Researcher: The target is an enoyl-CoA hydratase/isomerase from Sphingomonadaceae, and the binder is a 63-residue minibinder. Nothing here has been tested at the bench: the structures and every effect on binding are a model's predictions.
Target sequence: MSINVTLERDHHVAKIHFSKPPHNFACPDLMRQIADALYKVDSDPALRCSVLTSQGRSFCAGADLAGDTAIAGSGGMAAISKLYNQAERMFRRRKPIIAGVQGAAIGAGLGLAMAADFRVADATTRLSANFTRLGFHPGFALTYTLPRLLGEQRASWMMLSSERVKGETALSWGLVDRMVDEGTVAEEALAMAHEIAGNAPLALLAVRRTLMDGTANAAVAAMRREHAEQTALRATADYAEGVASVFERRPAHFIGS
Starting binder sequence: MTPKEQLKKAKKLIKEADENPDDEEDEDRLYDLFDVRFILQFSFFFSGDFNDDDDDDDFDFDF
The first trial is F34→L + D52→E. What do the old residues touch?

Modeller: F34, in the binder's second helix, packs against the target's H23, F25, A61 and A104. D52, in a loop, only grazes the target's A66. With both replacements, computed binding goes down, so the starting design remains the best design so far. L34 keeps only F25, E52 holds nothing steadily, and the pose shifts. Leucine is probably too small to fill the space the aromatic ring filled.

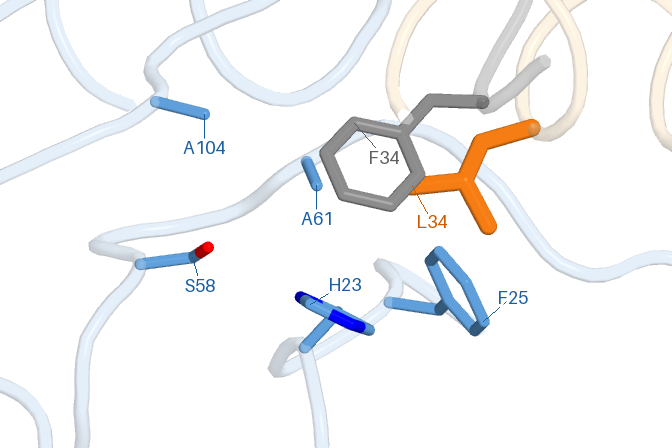
Close-up of F34→L, with the old side chain in gray, the new one in orange and the target's H23, F25, S58, A61 and A104 in blue. Dashes in these pictures mark polar contacts in a single prediction; the discussion ignores those that don't recur across predictions.

Researcher: Next, two neighbors in the same helix: R37→E + F38→R. What is at stake there?

Modeller: R37 forms a salt bridge with the target's D64 and packs on its F25. F38 sits against the target's A63, L65 and F136. The pair is disfavored by the calculation and is dropped. The model no longer places the binder with confidence, so there are no new contacts to read. A likely reason is charge: E37 would face the acidic D64, and R38 would put a charge among nonpolar residues.

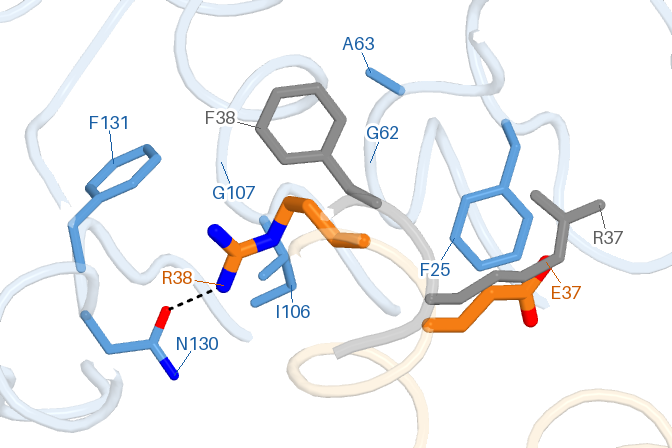
Close-up of R37→E and F38→R beside the target's F25, G62, A63, I106, G107, N130 and F131.

Researcher: Position 34 again, with a different side chain: F34→K + F46→V.

Modeller: F34 has the same four partners as before. F46, near the end of the second helix, packs on the target's I80 and R234. This version is inferior by the score, and the best design so far stands. Again the pose is not trustworthy. Both replacements give up an aromatic ring, one for a charged chain and one for a smaller chain, which probably costs packing.

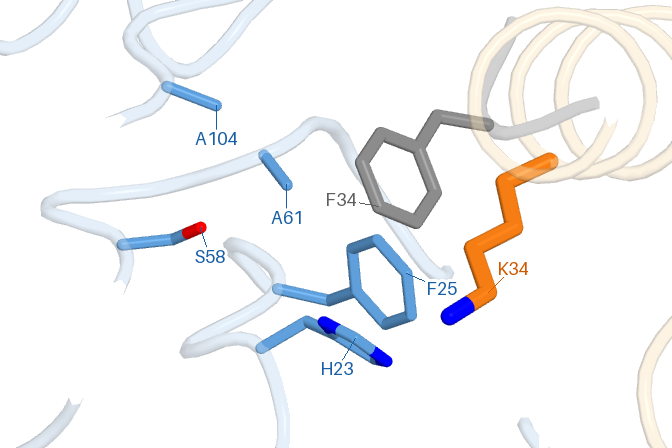
Close-up of F34→K beside the target's H23, F25, S58, A61 and A104.

Researcher: What about R29→Y + F38→Y?

Modeller: R29, in the second helix, has its side chain hydrogen-bonded to the backbone of the target's V246, but it also lies close to R249, which carries the same charge. F38 packs on A63, L65 and F136. The modelled interface improves, and both replacements are carried forward. Y29 still packs on R249, while Y38 packs on A63 and F131. Removing the clash of like charges may help, though the trial cannot say which tyrosine matters more.

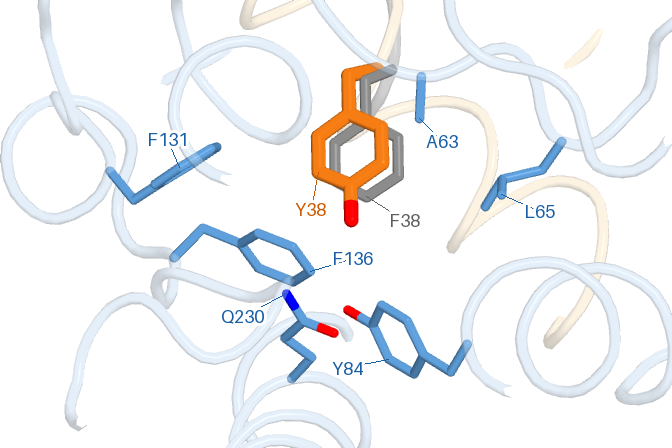
Close-up of F38→Y beside the target's A63, L65, Y84, F131, F136 and Q230.

Researcher: From that new best, K9→F + F45→L.

Modeller: K9, in the first helix, packs on the target's F247. F45, in the second, packs on L65, A66, G76 and A79. The result is a better predicted binder, and both replacements are kept. F9 stays on F247, and L45 keeps L65, A66 and G76. Nearby, the binder's F44 gains A70, I71 and A72. An aromatic ring probably suits F247 better than a charged chain does, but the gain belongs to the pair.

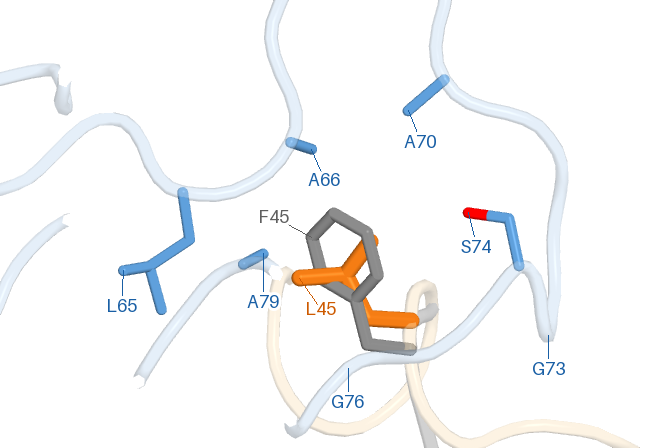
Close-up of F45→L beside the target's L65, A66, A70, G73, S74, G76 and A79.

Researcher: R37→I + L40→Y: one charge removed, one ring added.

Modeller: R37 now hydrogen-bonds to the backbone of the target's A63, besides its salt bridge with D64 and its packing on F25. L40, also in the second helix, packs on V243. Computed binding goes down sharply, so neither replacement is kept. The pose is lost too. Isoleucine cannot pair with D64, which probably contributes; the effect of Y40 cannot be separated.

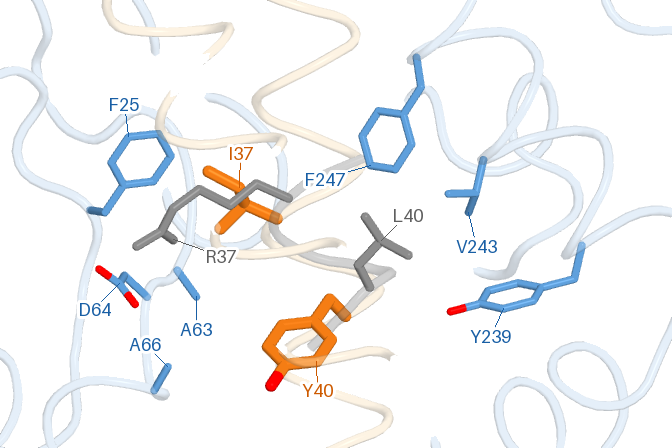
Close-up of R37→I and L40→Y beside the target's F25, A63, D64, A66, Y239, V243 and F247.

Researcher: Does position 38 need its ring? Take Y38→L + D58→G.

Modeller: Y38 packs on the target's A63 and F131. D58, in the third helix, has only a marginal contact with M77. The variant is a poorer predicted binder, and Y38 and D58 stay. L38 moves to L65 and G58 touches nothing steadily, while the binder's I39 loses F131. Losing the aromatic ring is the likelier cause, since D58 had little to lose.

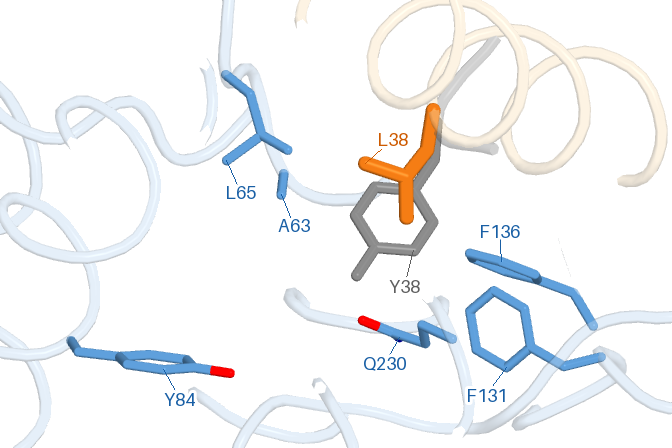
Close-up of Y38→L beside the target's A63, L65, Y84, F131, F136 and Q230.

Researcher: L40→M + F63→W looks conservative on paper.

Modeller: L40 packs on the target's V243, and F63, at the binder's tail end, packs on E88. By the score this pair is far inferior, and the best design so far is unchanged. No reliable pose comes back. The old contacts do not explain so large a drop from such similar side chains.

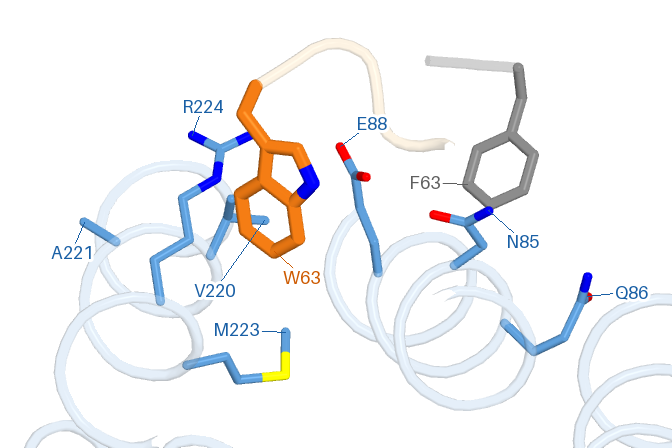
Close-up of F63→W, the variant laid onto the earlier design's pose, beside the target's N85, Q86, E88, V220, A221, M223 and R224.

Researcher: L30→E + F46→L?

Modeller: L30, in the second helix, makes only slight contact with the target's R57. F46 now packs on G76, M77, I80 and R234. The calculation strongly disfavors the pair, which goes no further. The predicted placement is unreliable. Leucine is smaller than phenylalanine and probably fills the site at 46 less well, but the part played by E30 stays open.

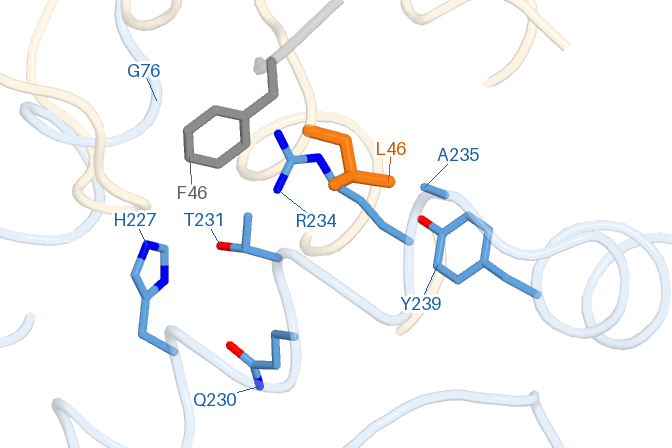
Close-up of F46→L, the variant laid onto the earlier design's pose, beside the target's G76, H227, Q230, T231, R234, A235 and Y239.

Researcher: Then L45→I + S47→D, where the second helix ends.

Modeller: L45 packs on the target's L65, A66 and G76, and its backbone hydrogen-bonds with the backbone of G73 and S74. S47 has a similar backbone bond with G73. The modelled interface deteriorates, so L45 and S47 remain. D47 does gain a salt bridge with R234, but I45 barely reaches L65 and those backbone bonds are gone. Their loss probably outweighs the new charge pair.

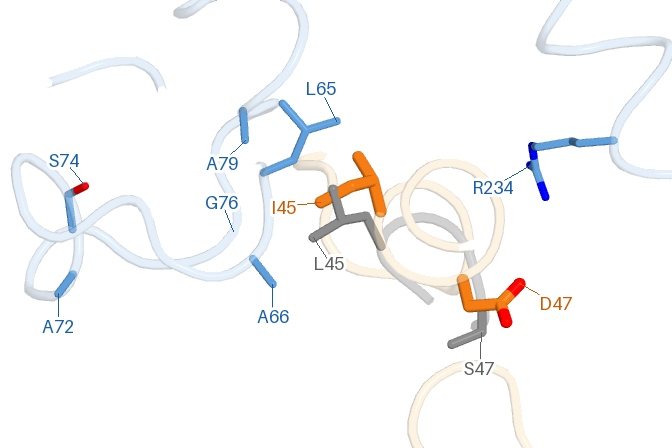
Close-up of L45→I and S47→D beside the target's L65, A66, A72, S74, G76, A79 and R234.

Researcher: Y29→W + F61→L: one ring enlarged, another removed.

Modeller: Y29 packs on the target's R249. F61, in the loop near the tail, packs on Y84, N85, V220 and R224. Computed binding hardly moves, and the best design so far is retained. W29 keeps R249 and adds a side-chain hydrogen bond to the backbone of V246, while L61 holds nothing steadily. Gains and losses may cancel; tryptophan is at least still aromatic.

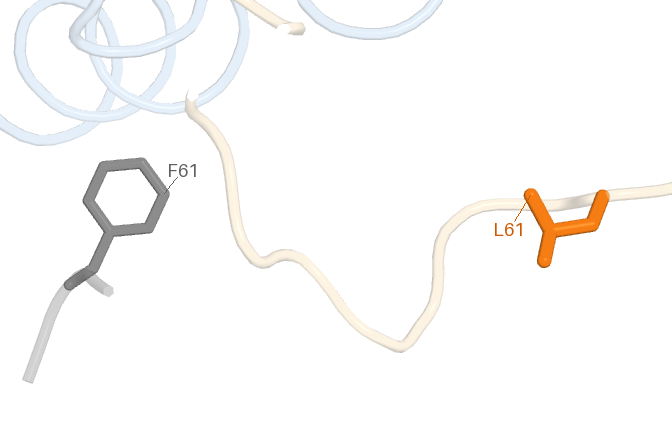
Close-up of F61→L, the old binder laid onto the new pose, with no target residue close enough to be drawn.

Researcher: Two acids next: E24→M + E27→D.

Modeller: E24, in a loop, has a salt bridge with the target's K166. E27, at the start of the second helix, has one with R126 and also packs on it. The pair is a poorer predicted binder, so both glutamates stay. M24 has no steady contact, and D27 keeps the salt bridge but not the packing. Methionine has no charge to offer K166, a plausible part of the loss.

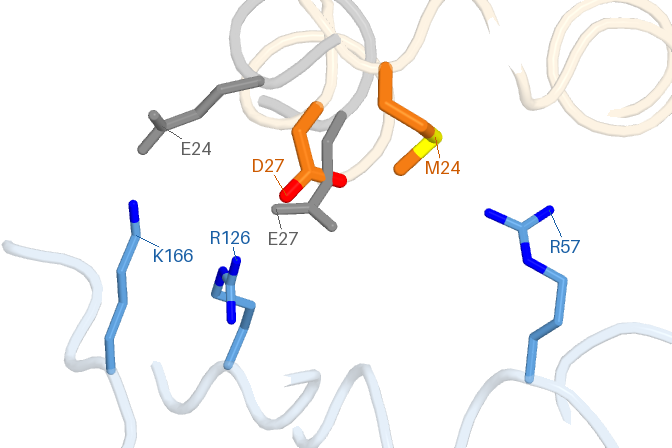
Close-up of E24→M and E27→D beside the target's R57, R126 and K166.

Researcher: And D32→L + F46→K?

Modeller: D32, in the second helix, forms salt bridges with the target's R133 and R164 and packs on V246. F46 sits on G76, M77, I80 and R234. The modelled interface deteriorates badly, and both old residues are kept. The pose cannot be trusted. Charge is the likely problem: L32 cannot pair with the arginines, and K46 would carry the same charge as R234.

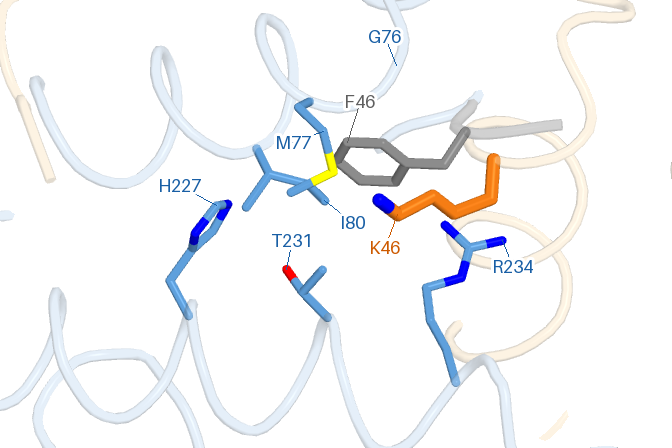
Close-up of F46→K beside the target's G76, M77, I80, H227, T231 and R234.

Researcher: L30→R + F44→S, then.

Modeller: L30 still only brushes R57. F44, in the second helix, packs on the target's A66, A70, I71 and A72, with a backbone-to-backbone hydrogen bond to G73. This version is far worse by the calculation and is set aside. R30 ends up near R57, which has the same charge, and S44 has no steady contact. Serine is small and polar, so it probably cannot replace the lost packing.

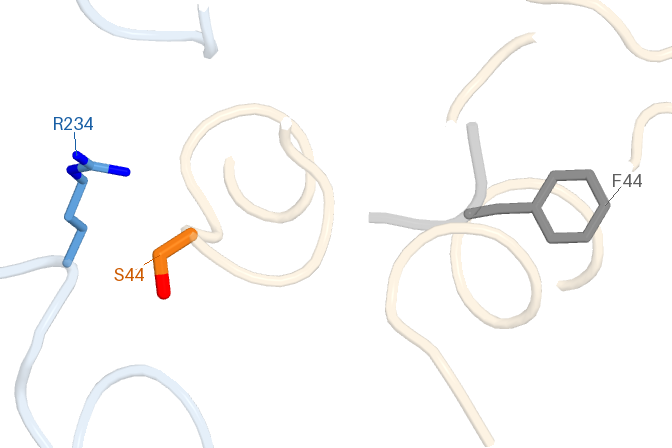
Close-up of F44→S, the old binder laid onto the new pose, beside the target's R234.

Researcher: L13→F + L40→F puts two more rings in.

Modeller: L13, in the first helix, packs on the target's F247, and L40 packs on V243. Computed binding falls a long way, and both leucines stay. The model finds no dependable pose. The added bulk may not fit, but the trial does not show at which position.

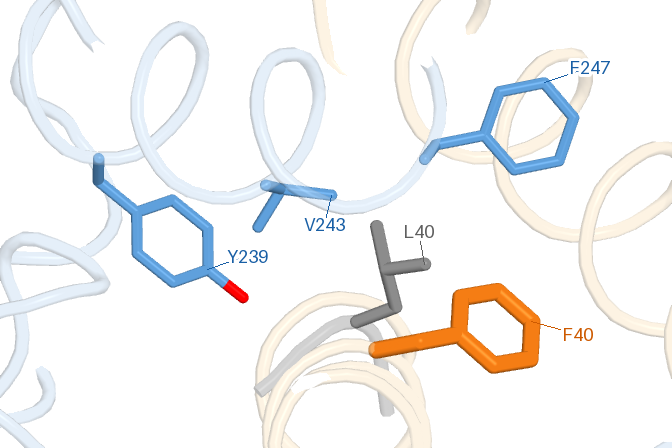
Close-up of L40→F beside the target's Y239, V243 and F247.

Researcher: D35→T + I39→M?

Modeller: D35, in the second helix, packs on the target's L134. I39 packs on F131, L134, F136, Y239 and V243, and its backbone hydrogen-bonds to Y239. The pair is favored by the calculation and joins the best design so far. T35 keeps L134 and gains a hydrogen bond to N130. M39 keeps L134, F136, Y239 and the backbone bond. The uncharged, still polar threonine may suit this spot, though the credit is shared.

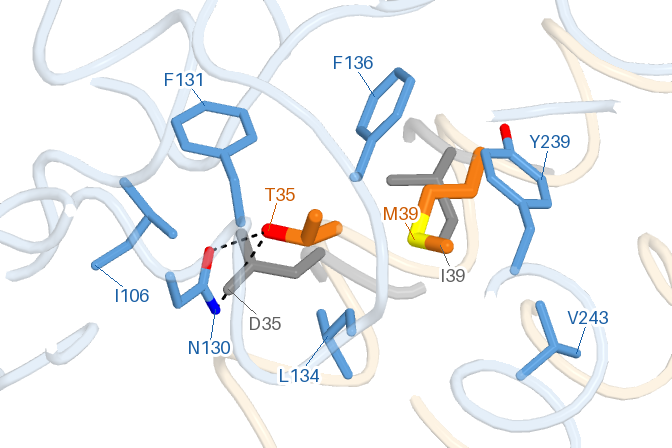
Close-up of D35→T and I39→M beside the target's I106, N130, F131, L134, F136, Y239 and V243.

Researcher: Which design is the best overall?

Modeller: This last one, by a large predicted margin over the start. It carries K9→F, R29→Y, D35→T, F38→Y, I39→M and F45→L.
Final binder sequence: MTPKEQLKFAKKLIKEADENPDDEEDEDYLYDLFTVRYMLQFSFLFSGDFNDDDDDDDFDFDF

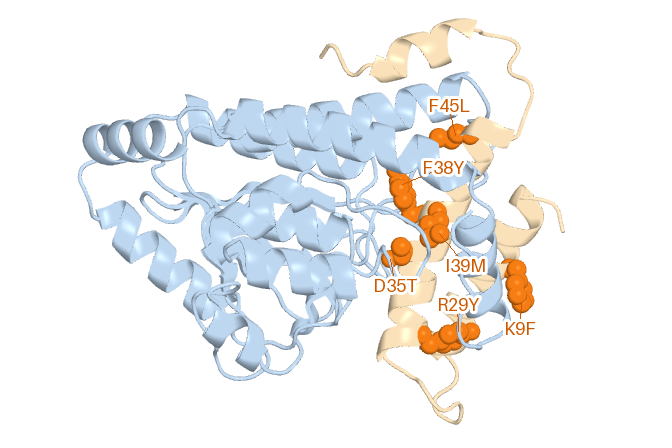
The whole final complex, target in pale blue and binder in pale orange, with the side chains that differ from the start as orange spheres.

Researcher: What does this target want from a binder?

Modeller: The predictions favor a second helix that carries most of the interface. Aromatic rings do best at 34, against the target's H23, F25 and A61, and at 46, against M77 and R234; every smaller or charged replacement there scores worse, though always with a partner edit. Position 38 also favors a ring, with tyrosine in the final design. R37 should stay basic to face D64. Acids at 27, 28 and 32 suit the target's R126, R133 and R164.

Leucine at 40 is the safest choice, since tyrosine, methionine and phenylalanine all come in losing pairs. Leucine at 45 sits in a winning pair and isoleucine in a losing one. In the first helix, nonpolar residues at 9, 10 and 13 meet F247. At 29, an aromatic residue looks better than arginine beside R249, with tyrosine and tryptophan about equal in their pairs.

What to avoid is an acid facing D64, a basic residue near R57, R234 or R249, and a small side chain where a ring fills space. A new salt bridge is no guarantee either: D47 gains one and its pair still loses.